Biochemist: The target is an SCP2 domain-containing protein from Candidatus Lokiarchaeota archaeon: MGILDEIKSKLDVYKKASLENEGLKEEFEDMAMLDMDFLGQIILSDANAKLWLKFKEGKIDYGEGEINNPTLTFTTNLATFKGIIFGEVEISSAHEAGDVAFDGEPEILMDFQAITSVINEFLLN

The starting antibody Fv, numbered sequentially along each chain, is: VH: QVQLQQPGAELVKPGASVRLSCKASGYSKRRYVYYWVRQRPGQGLQSIGGISVNKPKDNFNERFKTKATLTVDKSSSIAYLQLNSLTSEDSAVYYCTRFHASSSYILYFYWGQGTLVTVSA VL: DIQMTQTTSSLSASLGDRVTISCRASQDIRRRNNWYQQKPDGTVKLLIYYASYLQSGVSSRFSGSGSGTDYSLTIKNLEQEDIATYFCQQIRKLIMTFGGGTKLEIK

This is the structural model for those sequences.
Amino acid sequence: MGILDEIKSKLDVYKKASLENEGLKEEFEDMAMLDMDFLGQIILSDANAKLWLKFKEGKIDYGEGEINNPTLTFTTNLATFKGIIFGEVEISSAHEAGDVAFDGEPEILMDFQAITSVINEFLLN
Amino acid sequence: QVQLQQPGAELVKPGASVRLSCKASGYSKRRYVYYWVRQRPGQGLQSIGGISVNKPKDNFNERFKTKATLTVDKSSSIAYLQLNSLTSEDSAVYYCTRFHASSSYILYFYWGQGTLVTVSA
Amino acid sequence: DIQMTQTTSSLSASLGDRVTISCRASQDIRRRNNWYQQKPDGTVKLLIYYASYLQSGVSSRFSGSGSGTDYSLTIKNLEQEDIATYFCQQIRKLIMTFGGGTKLEIK
Repeated sequence: MGILDEIKSKLDVYKKASLENEGLKEEFEDMAMLDMDFLGQIILSDANAKLWLKFKEGKIDYGEGEINNPTLTFTTNLATFKGIIFGEVEISSAHEAGDVAFDGEPEILMDFQAITSVINEFLLN
Repeated sequence: QVQLQQPGAELVKPGASVRLSCKASGYSKRRYVYYWVRQRPGQGLQSIGGISVNKPKDNFNERFKTKATLTVDKSSSIAYLQLNSLTSEDSAVYYCTRFHASSSYILYFYWGQGTLVTVSA
Repeated sequence: DIQMTQTTSSLSASLGDRVTISCRASQDIRRRNNWYQQKPDGTVKLLIYYASYLQSGVSSRFSGSGSGTDYSLTIKNLEQEDIATYFCQQIRKLIMTFGGGTKLEIK
């Protein structure tokens, strides 16, 4: 299984958990009440691949390809993005190291980081 | 760093209404929730409710749903608590508090100094 | 609403002691527990948030712990300045309720 397939498999888990895990649904309901919605375009430069990731009304969805009017565009490589969604790499650390570039409001990047942190806390426990 | 400014005191007559203000200093682009807490003389802290700045929907404790109205003016960073049909039972210190979520979803709270509301004839 | 119960309404201890104040929620609050100190002059100060995180500028003599329905605040090496009333709080689903408070007195 390639790294891109591992990423997609994890995003399937993200999506399923946001719909079916009662504890996580409650965390995400709070985040929705705090207006932490976003629409992220993920560009994986070393795979010539694009993904999109959405958090809205407490639910996660994702897909392949380009999306219109993203609130955050996130450019990185396969290994770094895998590390981020598996909770092994902090987004801010990767950005300082030059492994991630983003276009969007810093607040939206913080929302993305908070969502990945919460999900991985639930999935690791 | 963040300061929440409240007037020191309000004197009101029974049956009247009062609107208490809570002004935050600093930049307010971030999403915040303001809460109001009262403390009657010699008693503990009692939450009234909260309101989100970006989605201004109220979260009241049930006993205050008709007594109080929460509003927020996002452009001026002022939160308001309106209290209706005041009685001597409403005499208390009214605190405002504010928080925002961190990147790890860890909440930080800041408190105002409180407004002393005295209801007397 | 979720009820928060502090069964000890007052507590007397000596300087240098370690004390623990307990708080029980009527249902699981998922670590959405904070602890506050209210000094005799009425000043309210956050000590602990998310059950166990120490607020910036608060002495490391304070610590928090707990999960589910059971939470506690521990104060070690009691000092005169610790004379206060201590409140537990929950904010699950962004609805805030407080315990009745525990008044700490130094012998």

Structural biologist: All the structures and binding outcomes here are computed, and none has been measured.

Biochemist: What happens with heavy serine 103 to threonine, in CDR-H3?

Structural biologist: The mutant ranks about level with the parent, which we keep. Serine only grazes the target's Met110, Gln113 and Ala114, and threonine's extra methyl group does not change that.

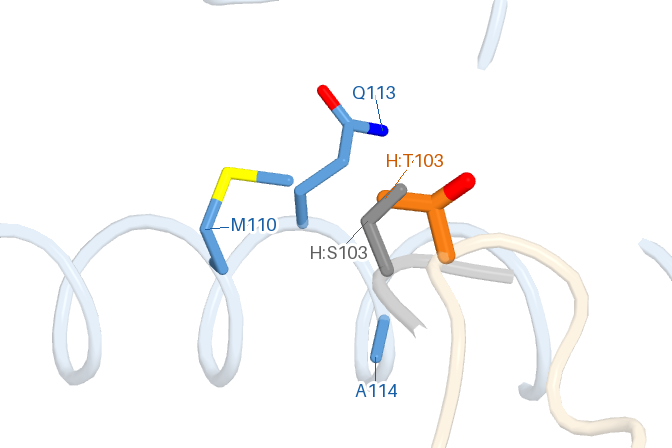
Heavy serine 103 to threonine near the target's Met110, Gln113 and Ala114, with the old side chain gray, the new one orange and target residues blue. Throughout, dashed lines are the polar contacts of just the one model drawn; the text follows the consensus of the predictions, so the two can differ.

Biochemist: And heavy serine 103 to tryptophan?

Structural biologist: Predicted affinity is essentially unchanged, so the parent stays. The large ring does rest against the target's Gln113 and Ala114, but added contact is evidently not enough.

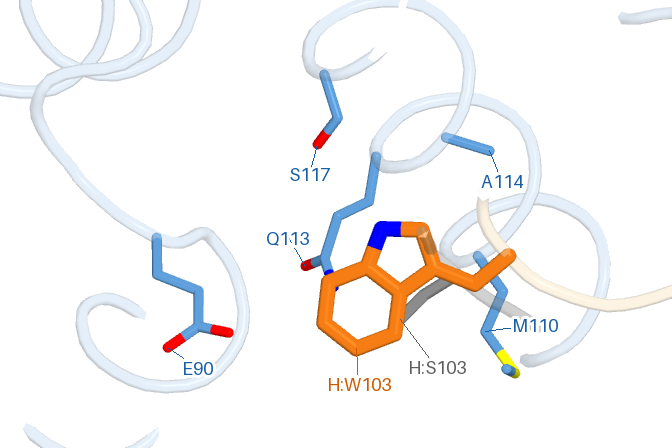
Heavy serine 103 to tryptophan, with the target's Met110, Gln113, Ala114 and Ser117.

Biochemist: What about light lysine 93 to histidine with light leucine 94 to isoleucine, in CDR-L3?

Structural biologist: That mutant ranks lower and is dropped. In the parent, Lys93 lies against the target's Glu26, and Leu94 against its Met33 and Leu34. Losing positive charge or reshaping the hydrophobic contact could hurt, but the mutant has no reliable pose to check.

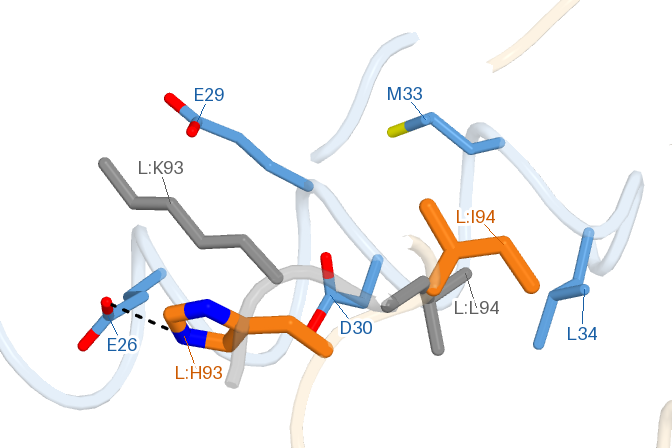
Light lysine 93 to histidine and leucine 94 to isoleucine, with the target's Glu26, Asp30, Met33 and Leu34.

Biochemist: How does heavy tyrosine 105 to asparagine, in CDR-H3, fare with light arginine 92 to phenylalanine, in CDR-L3?

Structural biologist: It is predicted to bind worse than the parent. Tyr105 contacts the target's Val118, and Arg92 forms a salt bridge with its Glu26. The pair removes a ring from a hydrophobic contact and a charge from an ion pair. Either might matter, and the new placement is uncertain.

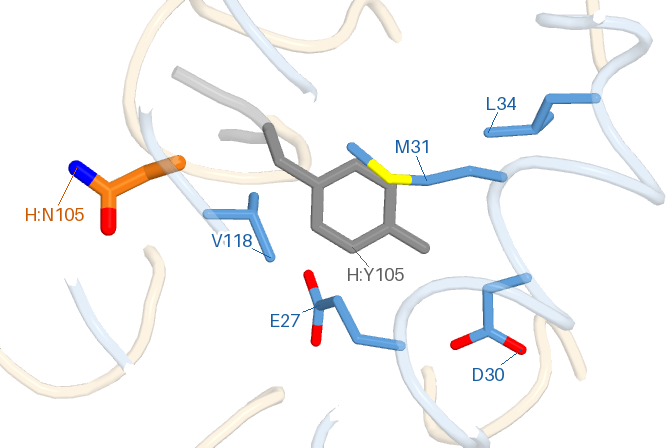
Heavy tyrosine 105 to asparagine, with the target's Met31, Leu34 and Val118.

Biochemist: And heavy asparagine 59 to phenylalanine, in CDR-H2, plus light arginine 32 to aspartate, in CDR-L1?

Structural biologist: This underperforms the parent in silico. Asn59 has no consistent target contact, whereas Arg32 pairs with the target's Glu27 and Asp30. Aspartate would probably be repelled there, though with paired mutations and no trustworthy pose, that is an inference.

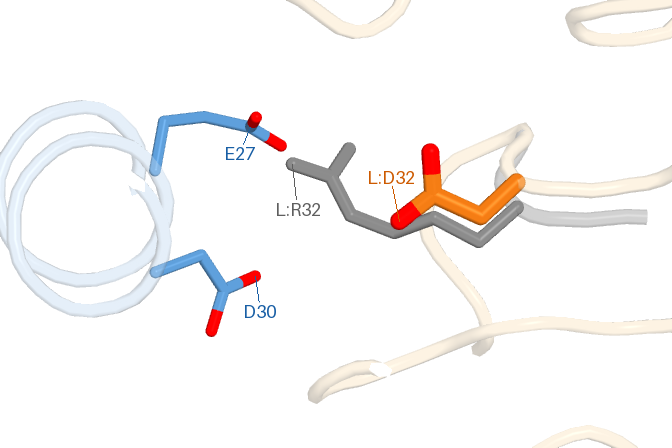
Light arginine 32 to aspartate, with the target's Glu27 and Asp30.

Biochemist: What about light arginine 32 to tyrosine with light lysine 93 to arginine?

Structural biologist: Predicted affinity rises, and this becomes the parent. Tyr32 gives up the salt bridges but lies against the target's Glu27 and hydrogen-bonds to it. Arg93 keeps lysine's contact with the target's Glu26 and adds salt bridges to Glu29 and Asp30, plausibly because its broad charged tip can span neighbouring acids. This comparison cannot divide the credit.

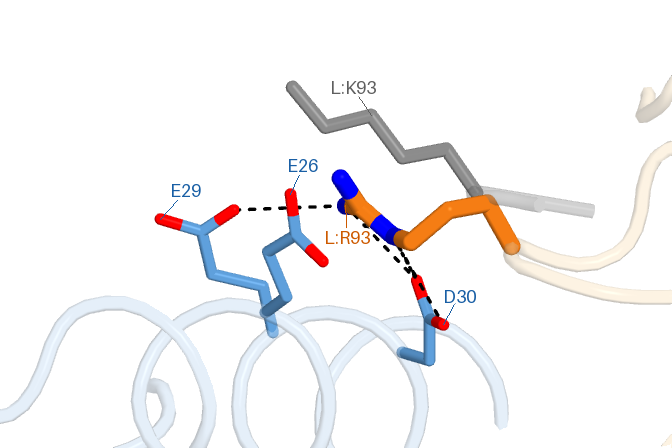
Light lysine 93 to arginine, with the target's Glu26, Glu29 and Asp30.

Biochemist: From there, heavy serine 103 to lysine with light leucine 94 to serine?

Structural biologist: The mutant is expected to be a much weaker binder, and we discard it. Ser103 only skims the target's Ala114, while Leu94 sits against Asp30, Met33 and Leu34. Serine would give up that hydrophobic packing, but no dependable pose emerges, and the lysine may also contribute.

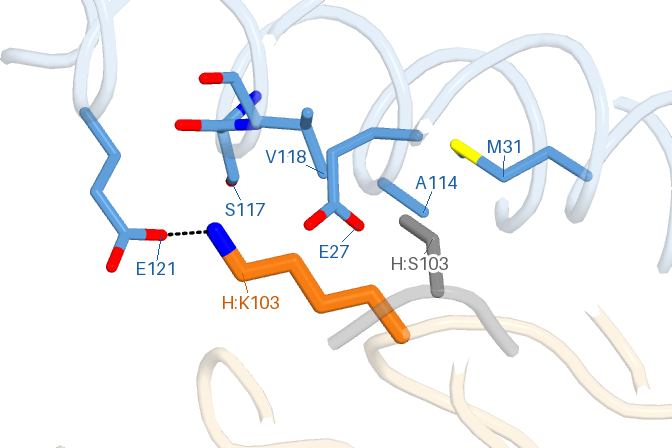
Heavy serine 103 to lysine, with the target's Glu27, Met31, Ala114 and Val118.

Biochemist: And heavy arginine 30 to threonine, in CDR-H1, with heavy serine 104 to arginine, in CDR-H3?

Structural biologist: It ranks far higher, so both mutations carry forward. Thr30 replaces a salt bridge to the target's Glu107 with a hydrogen bond. Ser104 hardly reached the target, but Arg104 forms salt bridges with Glu27 and Glu121, hydrogen-bonds to Ser117 and lies against Val118. Heavy Ser102 also gains a hydrogen bond to the target's Asp111. Arg104 looks the likelier contributor, although the mutations arrive together.

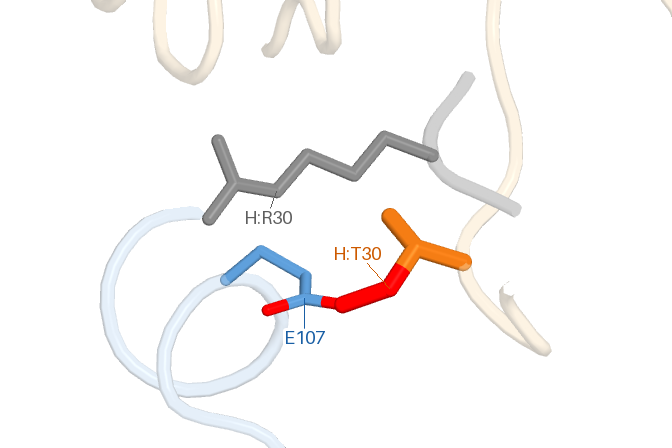
Heavy arginine 30 to threonine, with the target's Glu107.

Biochemist: What does heavy serine 102 to leucine do in CDR-H3?

Structural biologist: Predicted affinity falls sharply, and serine stays. Leucine cannot hydrogen-bond to the target's Asp111 and only brushes Met36 and Ala114. Heavy His100 and Ala101 lose contacts too, suggesting that the small hydroxyl side chain helps seat the loop.

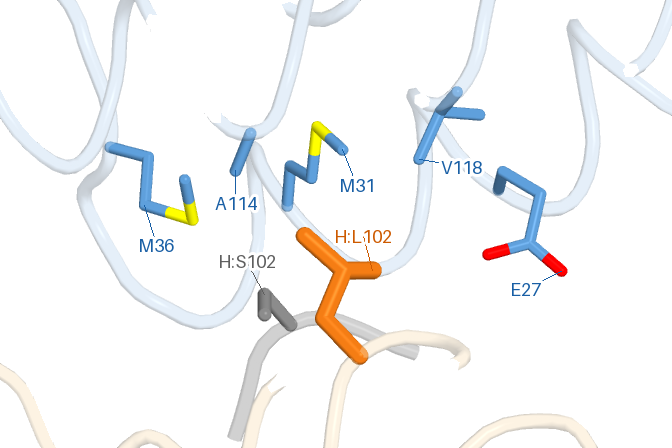
Heavy serine 102 to leucine near the target's Met36 and Ala114, with the old binder overlaid on the new pose.

Biochemist: And heavy arginine 104 to lysine?

Structural biologist: That is predicted to bind much worse, so we retain arginine. Lysine still pairs with the target's Glu27 but loses Glu121, Ser117 and Val118. Charge alone is insufficient; arginine's reach and ability to donate hydrogen bonds in several directions probably matter.

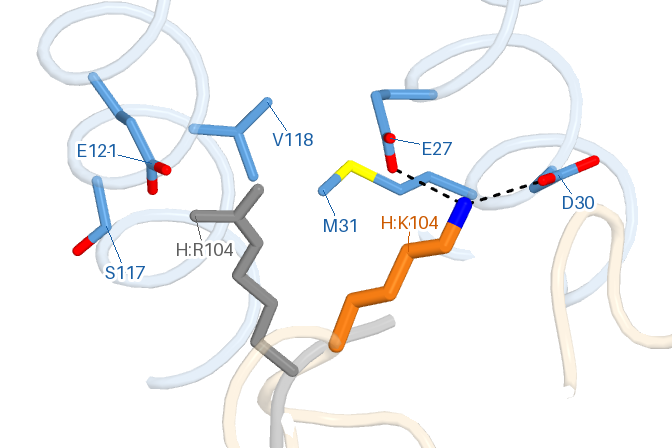
Heavy arginine 104 to lysine, with the target's Glu27, Ser117, Val118 and Glu121.

Biochemist: What if heavy serine 102 to leucine comes with heavy lysine 57 to asparagine, in CDR-H2?

Structural biologist: The pair ranks far below the parent. Asn57 reaches the target's Met33, where lysine had no stable contact, but Leu102 again forfeits the bond to Asp111. Since leucine alone is so costly, it could account for this result.

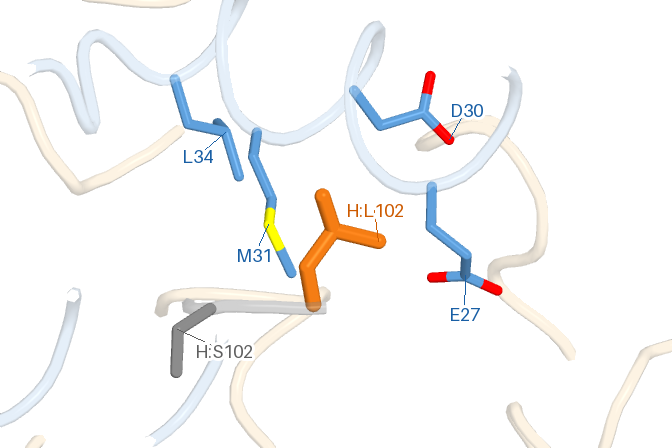
Heavy serine 102 to leucine near the target's Glu27, Asp30, Met31 and Leu34, with the old binder overlaid on the new pose.

Biochemist: How about light tyrosine 32 to arginine, the starting residue?

Structural biologist: It underperforms badly in silico, so tyrosine remains. Arginine makes a salt bridge with the target's Glu27 but loses the ring's packing, and heavy His100, Ser102 and Ser103 shed contacts. In this parent, tyrosine may help position CDR-H3, which an ion pair apparently cannot replace.

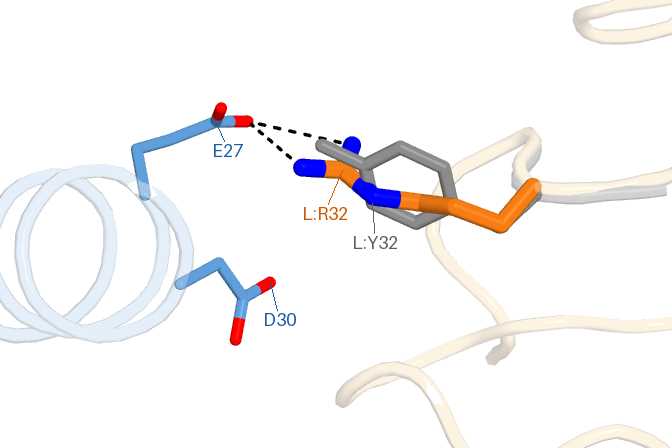
Light tyrosine 32 to arginine near the target's Glu27 and Asp30, with the old binder overlaid on the new pose.

Biochemist: And heavy serine 52 to valine, in CDR-H2?

Structural biologist: This is expected to be a stronger binder and becomes the parent. Serine scarcely meets the target's Met33 and Leu34, whereas valine settles against Leu34, a likely better match for that nonpolar surface. Heavy Ser102 and Ser103 gain hydrogen bonds to the target's Asp111 backbone and Glu27, respectively, though light Arg93 loses a salt bridge with Glu26.

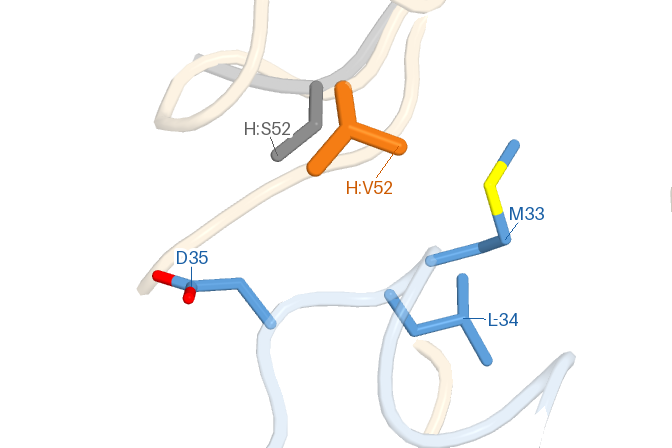
Heavy serine 52 to valine, with the target's Met33, Leu34 and Asp35.

Biochemist: What about heavy aspartate 58 to tryptophan, in CDR-H2, with heavy tyrosine 105 to glutamate?

Structural biologist: Predicted affinity falls steeply, and neither is kept. Asp58 only grazes the target's Met33, but Tyr105 now covers Met110, Gln113 and Ala114 and hydrogen-bonds to Ser117. Neither replacement holds a contact. I suspect the lost ring, with added negative charge against an acidic target, though tryptophan may share the blame.

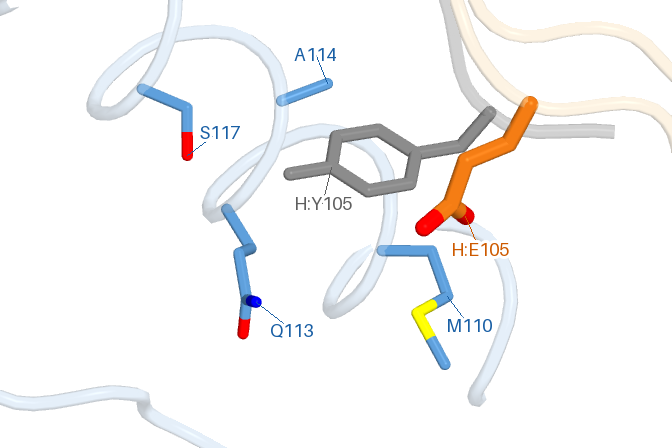
Heavy tyrosine 105 to glutamate, with the target's Met110, Gln113, Ala114 and Ser117.

Biochemist: And heavy valine 33 to asparagine, in CDR-H1, with light arginine 30 to tryptophan, in CDR-L1?

Structural biologist: The mutant ranks much lower than the parent. Trp30 loses arginine's salt bridge to the target's Glu26 and finds no lasting substitute. Asn33 contacts the target's Leu34 more than valine did, but puts a polar group on a nonpolar surface, and heavy Val52 loses its contact there. Either mutation could be responsible.

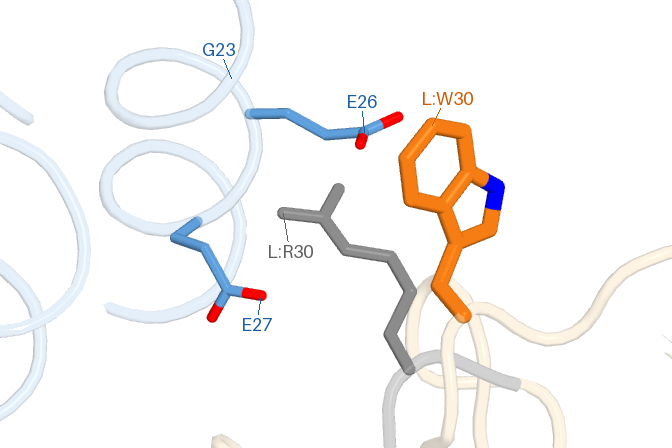
Light arginine 30 to tryptophan, with the target's Gly23, Glu26 and Glu27.

Biochemist: What happens with heavy arginine 31 to tyrosine, in CDR-H1, plus heavy serine 103 to tyrosine?

Structural biologist: It is predicted to bind far worse, so the parent stands. Tyr31 still contacts the target's Asp35 and Met36, but trades the Asp111 salt bridge for a hydrogen bond and loses the bond to Leu34's backbone. Tyr103 keeps serine's contacts with the target's Glu27 and Met31 and adds Met36 and Val118. Losing arginine may outweigh that packing, but the effects are not separated.

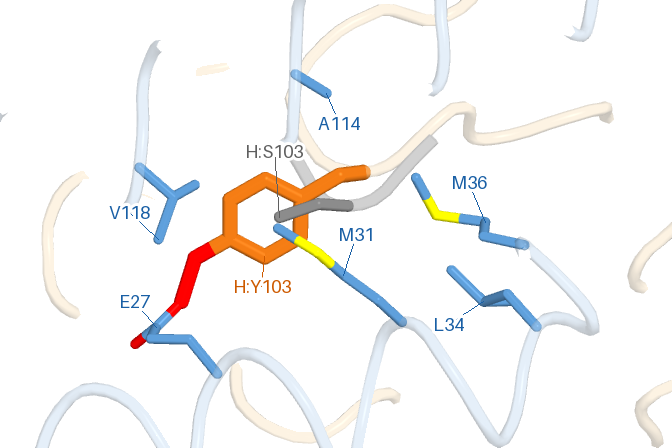
Heavy serine 103 to tyrosine, with the target's Glu27, Met31, Met36 and Val118.

Biochemist: And heavy tyrosine 105 to leucine with light arginine 30 to leucine?

Structural biologist: We expect a much weaker binder and keep the parent. Leu105 holds none of tyrosine's contacts, including the hydrogen bond to the target's Ser117. Leu30 cannot form a salt bridge and hardly reaches the target's Glu26. Hydrophobic bulk seems a poor substitute, though neither position is isolated.

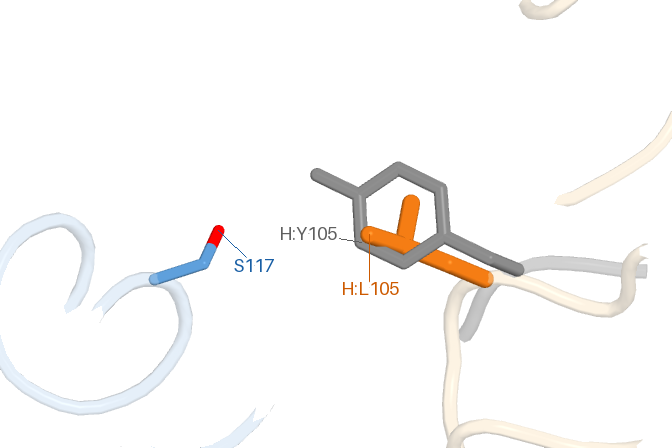
Heavy tyrosine 105 to leucine near the target's Ser117, with the old binder overlaid on the new pose.

Biochemist: Which design is best overall?

Structural biologist: The one carrying heavy Thr30, Val52 and Arg104 with light Tyr32 and Arg93. It ranks far above the start, with a confidently predicted interface: VH: QVQLQQPGAELVKPGASVRLSCKASGYSKTRYVYYWVRQRPGQGLQSIGGIVVNKPKDNFNERFKTKATLTVDKSSSIAYLQLNSLTSEDSAVYYCTRFHASSRYILYFYWGQGTLVTVSA VL: DIQMTQTTSSLSASLGDRVTISCRASQDIRRYNNWYQQKPDGTVKLLIYYASYLQSGVSSRFSGSGSGTDYSLTIKNLEQEDIATYFCQQIRRLIMTFGGGTKLEIK

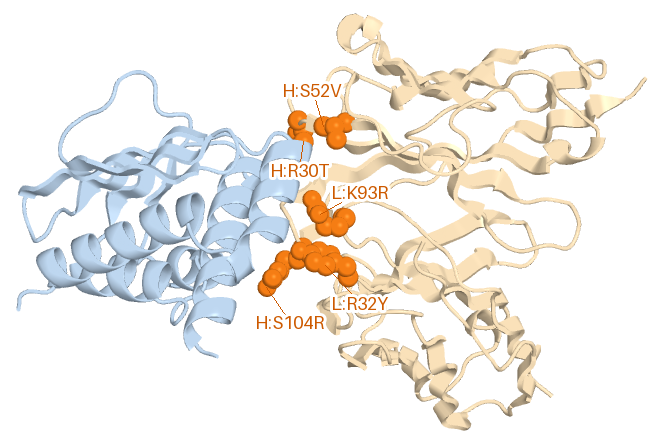
The final complex, with the target pale blue, the binder pale orange and side chains differing from the start as orange spheres.

Biochemist: So what does this target want from a binder?

Structural biologist: The predictions favor specific partners for its acidic residues. The clearest are arginine at heavy 104, spanning the target's Glu27 and Glu121; serine at heavy 102, bonding to Asp111; and tyrosine at light 32, against Glu27. They also favor a compact hydrophobic residue, valine, at heavy 52 beside the target's Leu34.

Paired mutations give less direct support for arginines at light 30, 92 and 93, facing the target's Glu26, Glu29 and Asp30, and at heavy 31, facing Asp111. The same goes for light Leu94 on the target's Met33 and Leu34, heavy Thr30 at Glu107, and heavy Tyr105 along the helix from Met110 to Ser117.

Avoid leucine at heavy 102, lysine at heavy 104 and arginine at light 32, and be wary of new acidic side chains. Extra bulk at heavy 103 brings no predicted gain, and a salt bridge is not automatically preferable to a well-packed hydrogen bond.